User: Which surface of lysozyme does this minibinder cover?

Target sequence: MKKIIKKINQNLDFYKIFKPQLSPKKMLELGVFGGSYFGTNIKEFPKSWFENAKISKSFDVNVNRFRTKAGLSREHWIEKGWIFKEDPLGWFQWYCRFYNGRRIAHIDEIQIKRWKNFRRHVTAIEKNCEKGDLGCRRRQRQAILQWAYNPFI

Starting binder: NEDIEEVKKVQLDYVKVILENYNFEESNSMDLEEKLEDVAENPDSYSSEELEEVFGRLLKLMKARMGKSTFVSNFEILYELYKELVKESQ

Structure prediction before any mutation:
């Protein structure tokens, strides 16, 4: 009994780390990835996610909540070998699938670690911006929004 | 009794994890979500039998929506252990 519970706890402890602050639906409504993350292929996910989403045919920086480009390109991630074949569009595709219940332990572990490490940008905003000054560090705010952190800190 | 509480604690940790990062709206499980929230906040307000029922409902949802993963199979192990321990304590 104790040995089995210890193993189960070890596996569960990793999932306890992941505490996203925004749902995929809310991120899409706020304005992320220039409005064109999924392109025309949105049928995999609930229609309700897209009813009030900010969508564009191609990348439009004005769709983004903070009107800035943020993060490295998908092409750059592919070149570095950071993209899993299971989620070829990147971290947000993984997050959408995870949020709807998909669990793939070895992938989830890596994507959650990436999310955890991105928290340094939240800390940077908290340290260097007056609380509620949304004009401060707009590029960083757009970046953390696209990683499911609350950018309105 | 000590073993019941140990297994219960881990099952409650599963409840908290799922409440943090799972889409109950898509699965039409909002009533289960409300029950799980109360269980997480007030676990001592529930008998072992009541918790067994709630954990059974959660396992059913996980099997239907989360597929065959170690995340799901590990919760099933905890649930079967909990059922056995509760039965033995009566």

Expert: It covers the target's helical face bearing I5, I8, L12, Y15 and K16, the loop around P20, and the stretch from F98 to R103. All structures and binding effects here are computed estimates that experiments would have to confirm. Names like I8 denote target residues, numbered positions belong to the binder, and the parent sequence is the best design so far.

User: Is a mutant with E to G at position 6, E to T at 26 and L to F at 78 predicted to bind more or less avidly?

Expert: Far less avidly. These positions originally rest against I5, P46 and I8, respectively. The mutant has no reliable pose, so no single swap can be blamed.

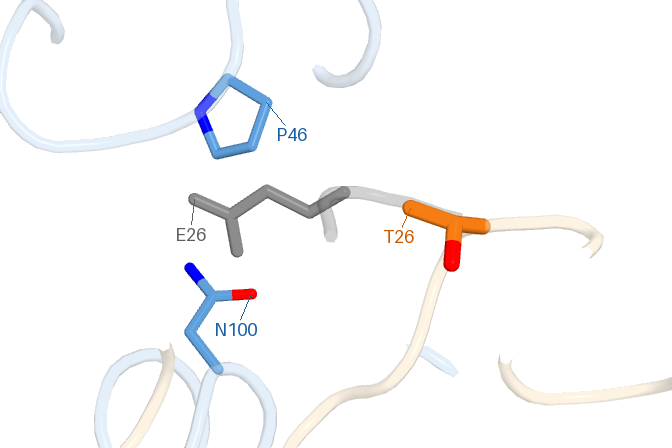
E to T at position 26 near P46 and N100, overlaid on the parent's pose, with the old side chain gray, the new orange and target residues blue. The close-ups each come from a single predicted structure, whose polar contacts are dashed; some don't hold up in repeat predictions, and the text doesn't count them.

User: Does predicted affinity rise or fall with D to E at 13, N to E at 23 and F to D at 71?

Expert: It falls sharply, and the binder shifts. Position 13 trades its K16 salt bridge for contact with L12, and loop position 23 loses its hydrogen bonds to Y99 and N100. Aspartate at 71 hydrogen-bonds to N11 and Y15, but the ring that lay against Y15 and R103 is gone.

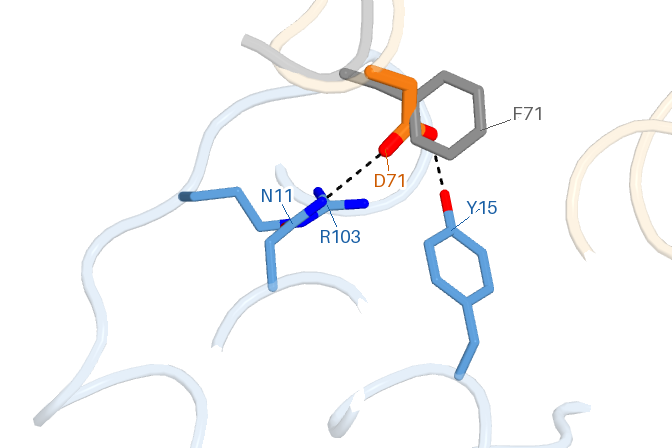
F to D at 71 with N11, Y15 and R103, the old binder overlaid on the new pose.

User: Do V to A at 7, E to D at 20 and N to S at 23 destabilize the modelled association?

Expert: Yes, greatly. In the parent, position 7 grazes I5, 20 meets K19, and 23 bonds to Y99 and N100. Each side chain shrinks, but without a dependable pose the cause is unclear.

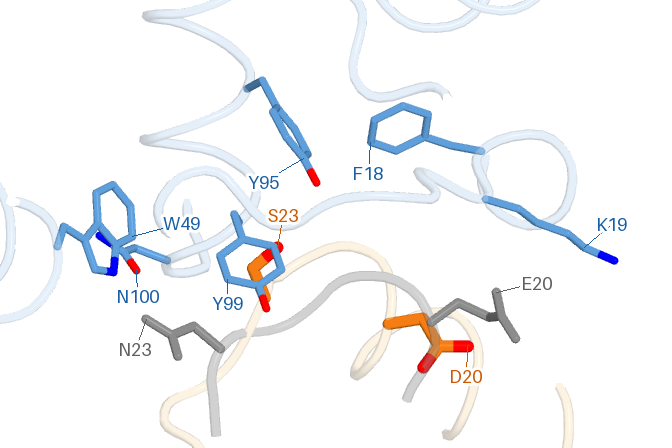
N to S at 23 and E to D at 20 near K19, Y99 and N100, on the parent's pose.

User: With E to K at 6, V to A at 7 and Y to L at 22, would you expect a stronger or weaker binder?

Expert: Much weaker, with no credible placement. Positions 6 and 7 border I5, while the tyrosine lies against N100 and G101. Losing that flat ring may hurt, as may adding positive charge near a lysine-rich helix.

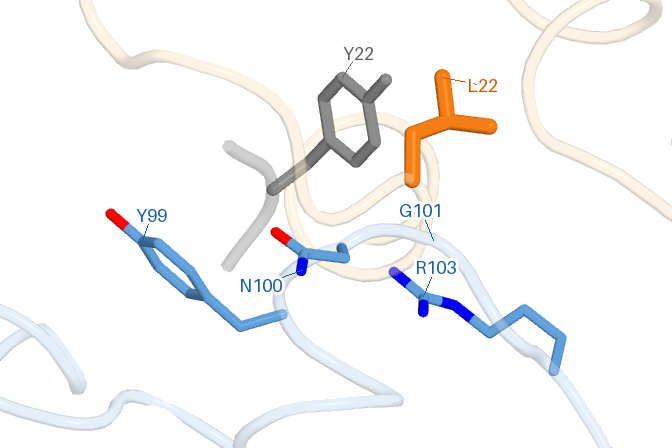
Y to L at 22 beside N100 and G101, on the parent's pose.

User: How avidly should a mutant bind with V to K at 17, E to V at 26 and M to Y at 66?

Expert: Far less avidly, by prediction, and its pose is uncertain. The valine nestles among L12, Y15 and K16, where a lysine plausibly fits badly. The other swaps alter side chains touching P46 and G101.

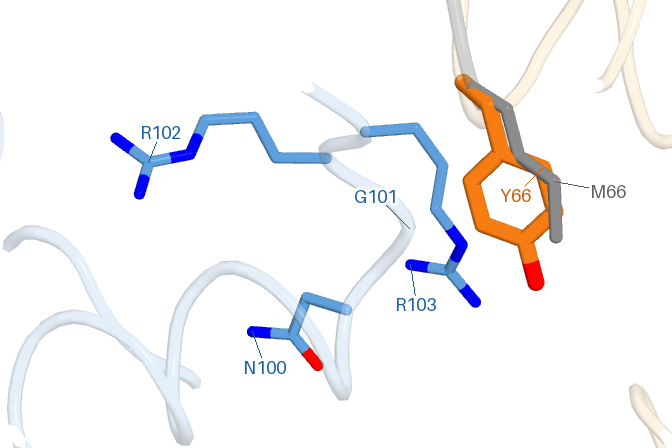
M to Y at 66 near G101 and R103, on the parent's pose.

User: Is affinity gained or lost with D to G at 3, N to E at 23 and I to V at 77?

Expert: Much is lost in the prediction, and no clear pose emerges. The original residues touch M1, Y99 and I8, respectively. Glutamate at 23 again accompanies a loss, though never alone.

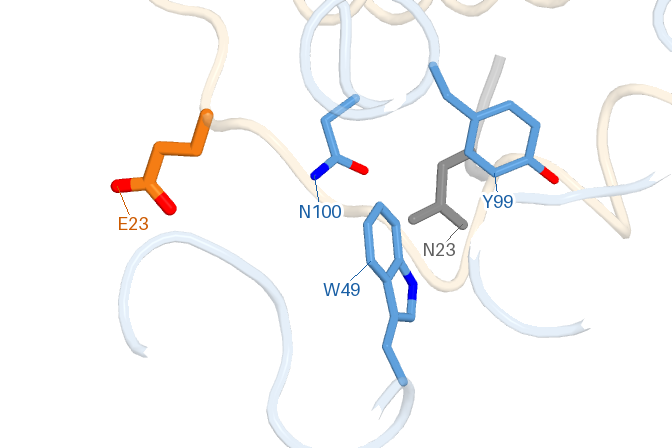
N to E at 23 near Y99 and N100, on the parent's pose.

User: Do E to D at 20, D to K at 38 and N to D at 74 make the association less stable?

Expert: No, it is predicted to become more stable. Position 20 still meets K19, and 38 has no lasting target contact either way. In helix 4, aspartate at 74 keeps the I8 contact and adds a hydrogen bond to N11, a plausible but unisolated source of the gain. All three swaps enter the parent sequence.

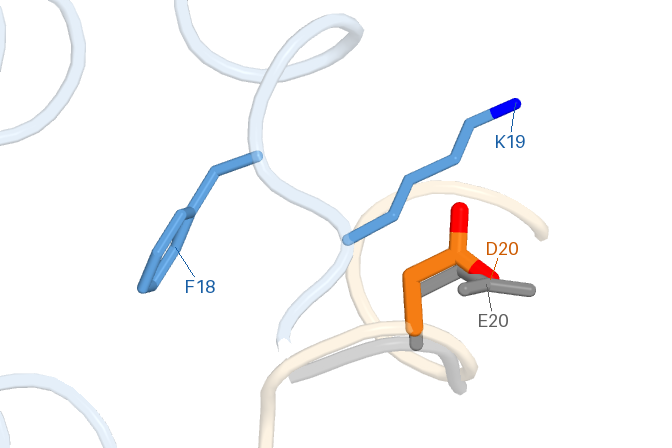
E to D at 20 beside F18 and K19.

User: Stronger or weaker with D to E at 3, D to P at 13 and D to A at 20?

Expert: Much weaker, as modelled. Position 3 keeps M1, but 13 loses its K16 salt bridge, 20 leaves K19, and 17 slips off L12. Proline may also distort helix 1, since it lacks a backbone hydrogen-bond donor.

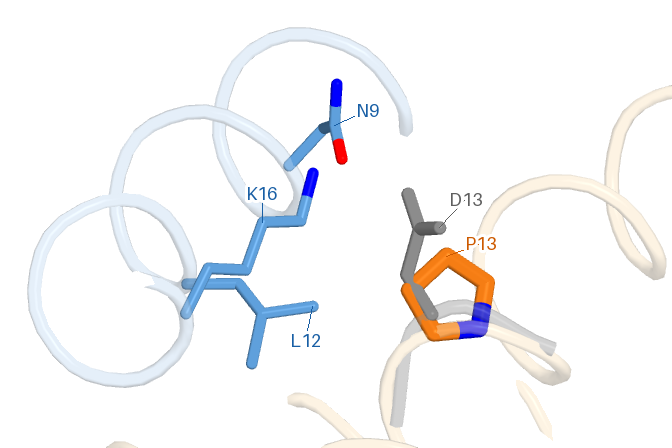
D to P at 13 with N9, L12 and K16.

User: Is binding more or less avid with E to R at 6, D to L at 20 and N to R at 21?

Expert: Less avid, the prediction says. A salt bridge from 6 to K2 becomes a pairing of like charges, and 20 loses K19. Arginine at 21 gives up P20 but bonds to the backbone of Y15, K16 and F18, apparently without compensating enough.

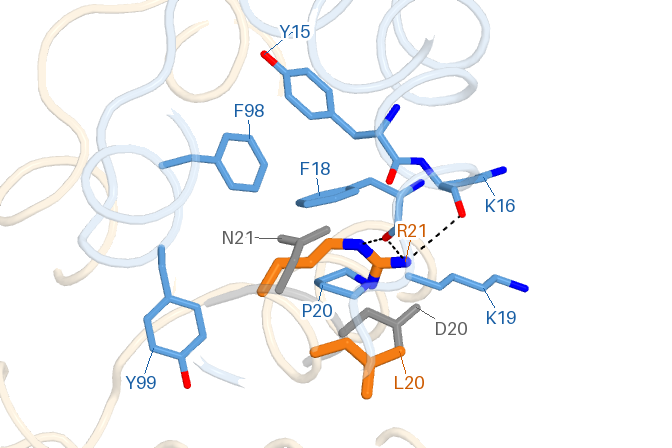
N to R at 21 and D to L at 20 near Y15, F18, K19 and P20.

User: Does affinity rise or fall with V to Q at 17, N to M at 23 and T to V at 70?

Expert: Predicted affinity falls steeply. Polar glutamine keeps Y15 but loses L12 and K16. Methionine reaches K25 and W49, yet the bonds from 23 to Y99 and N100 disappear. Position 70 stays marginal, brushing N11 instead of A105.

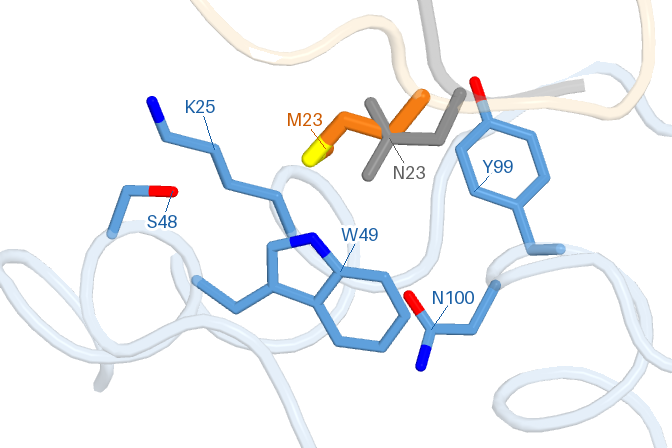
N to M at 23 among K25, W49, Y99 and N100.

User: Is the association destabilized by E to R at 6, Y to N at 14 and N to R at 21?

Expert: Yes, severely in the model, which finds no trustworthy pose. The previous mutant with both arginines fared less badly, so losing the tyrosine's cover over I8 and L12 may matter, although position 20 also differs.

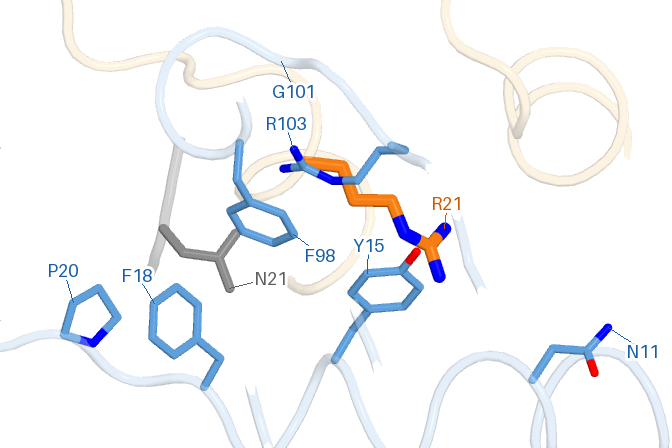
N to R at 21 near F18, P20 and F98, on the parent's pose.

User: Would V to E at 7, Y to I at 22 and I to V at 77 give a stronger or weaker binder?

Expert: A much weaker one is predicted. Positions 7 and 77 retain I5 and I8, but isoleucine at 22 only skims the patch the ring covered, and 21 loses F18. This hints that 22 needs a broad side chain.

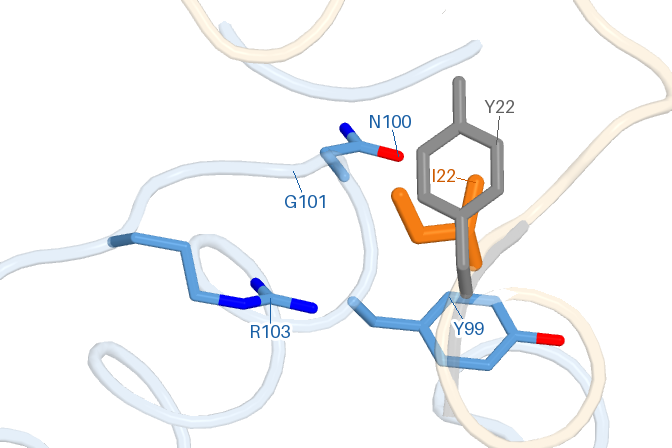
Y to I at 22 with Y99, N100, G101 and R103.

User: More or less avid with Y to W at 14, R to S at 65 and S to D at 69?

Expert: Far less avid in the calculation. Tryptophan keeps I8 and L12, 65 remains peripheral, and aspartate extends from R103 to I104 and A105, bonding to the A105 backbone. These contacts don't explain the drop.

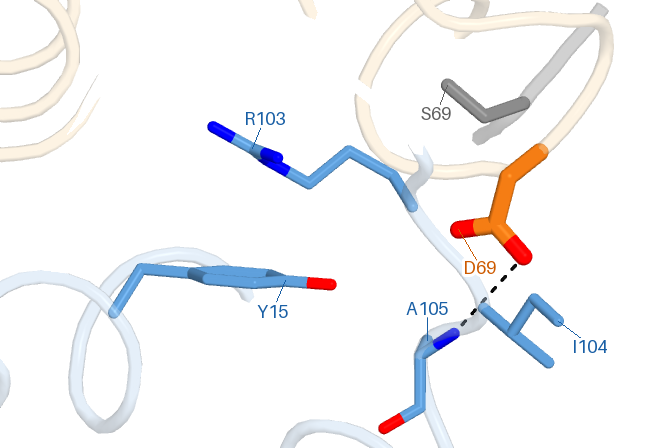
S to D at 69 with R103, I104 and A105.

User: Is affinity gained or lost with I to M at 18, E to L at 52 and I to T at 77?

Expert: It is predicted to be gained. Threonine touches I4 as well as I8, and the methionine at 66 now reaches R103. Positions 18 and 52 make no stable target contact but could act through the fold, so the credit cannot be assigned. The parent sequence takes all three swaps.

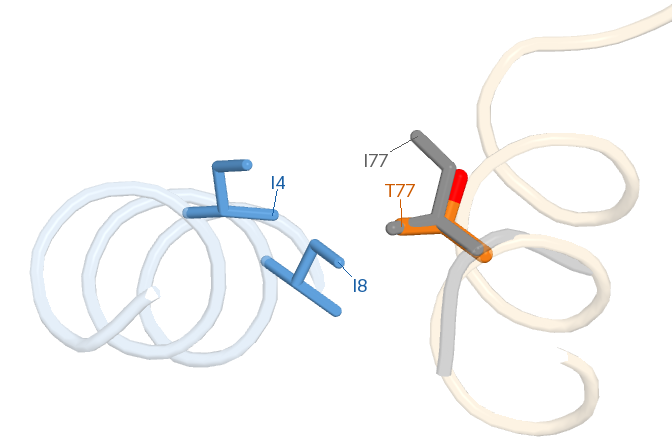
I to T at 77 beside I4 and I8.

User: Do E to Q at 25, T to I at 70 and F to S at 71 make the complex less stable?

Expert: Yes, far less in the prediction, with no convincing pose. Positions 25 and 70 only graze K25 and A105, so removing the ring from Y15 and R103 is the likeliest cause.

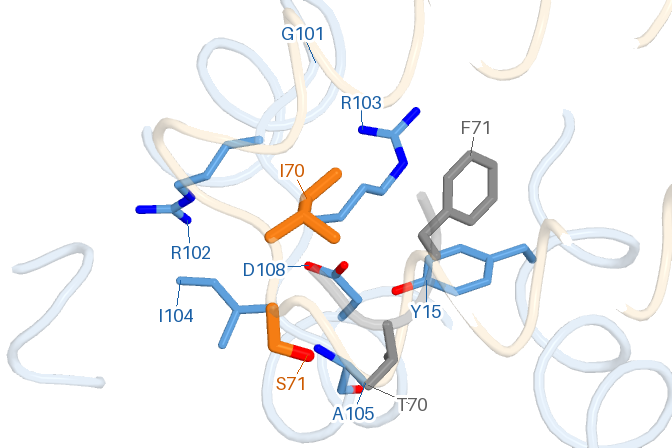
F to S at 71 and T to I at 70 near Y15, R103 and A105, on the parent's pose.

User: Stronger or weaker with N to L at 21, E to L at 25 and F to V at 71?

Expert: Expect much weaker. Leucine at 21 fits among Y15, F18, P20 and F98 but cannot keep the hydrogen bonds to R103 and the F18 backbone. Position 25 leaves K25. Valine still touches Y15 and R103, though with less surface to offer.

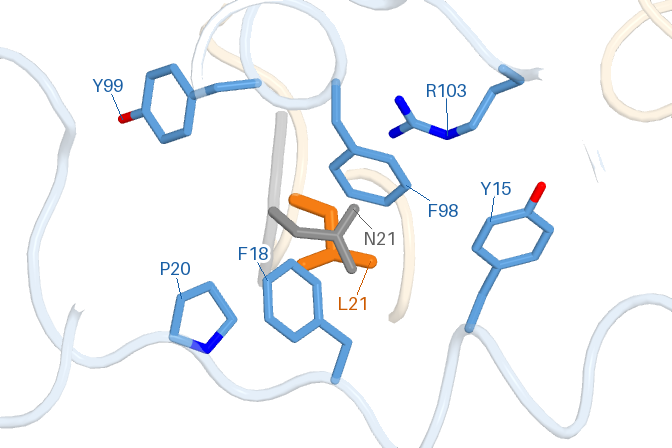
N to L at 21 among Y15, F18, P20, F98 and R103.

User: More or less avid with V to I at 17, D to E at 20 and N to G at 23?

Expert: About equally avid by prediction, so the parent sequence stays. Isoleucine preserves the L12, Y15 and K16 contacts, and glutamate reaches K19. Glycine loses N100 but keeps the backbone bond to Y99, while positions 25 and 26 gain bonds to Y99 and W49. That backbone pairing may matter more than the side chain at 23.

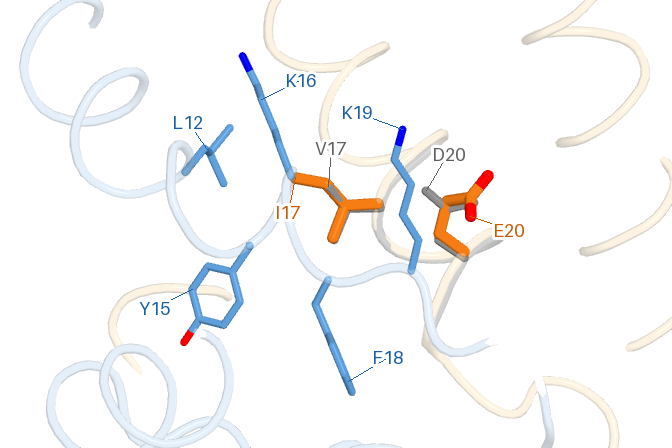
V to I at 17 and D to E at 20 with L12, Y15, K16 and K19.

User: Which design comes out best, and what does this target want?

Expert: The best predicted binder carries E to D at 20, D to K at 38, N to D at 74, I to M at 18, E to L at 52 and I to T at 77.

Final sequence: NEDIEEVKKVQLDYVKVMLDNYNFEESNSMDLEEKLEKVAENPDSYSSEELLEVFGRLLKLMKARMGKSTFVSDFETLYELYKELVKESQ

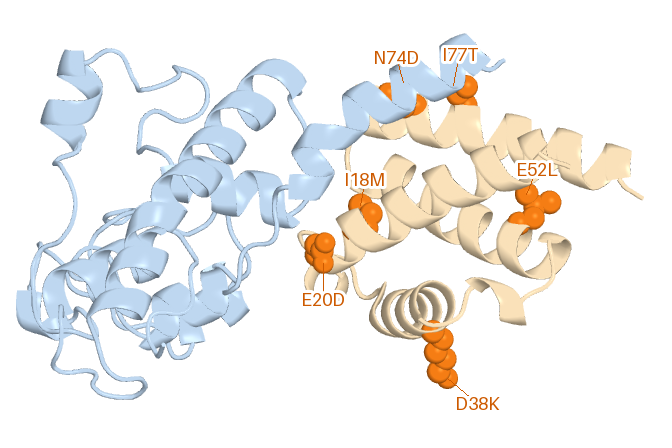
The final complex, with the target pale blue, the binder pale orange and side chains changed from the start as orange spheres.

Because swaps always come in groups, each preference is an inference. The predictions favor tyrosine at 14 over I8 and L12, valine or isoleucine at 17, tyrosine at 22 against N100 and G101, and phenylalanine at 71 against Y15 and R103. They also favor aspartate at 13 for K16, asparagine at 21 for F18 and R103, and a backbone at 23 that pairs with Y99. Along helix 4, aspartate at 74 and threonine at 77 suit the surface around I4, I8 and N11.

They disfavor positive charge at 6, proline at 13, polar residues at 17, long side chains at 23 and loss of the aromatic rings. Extra contacts alone do not ensure better predicted binding.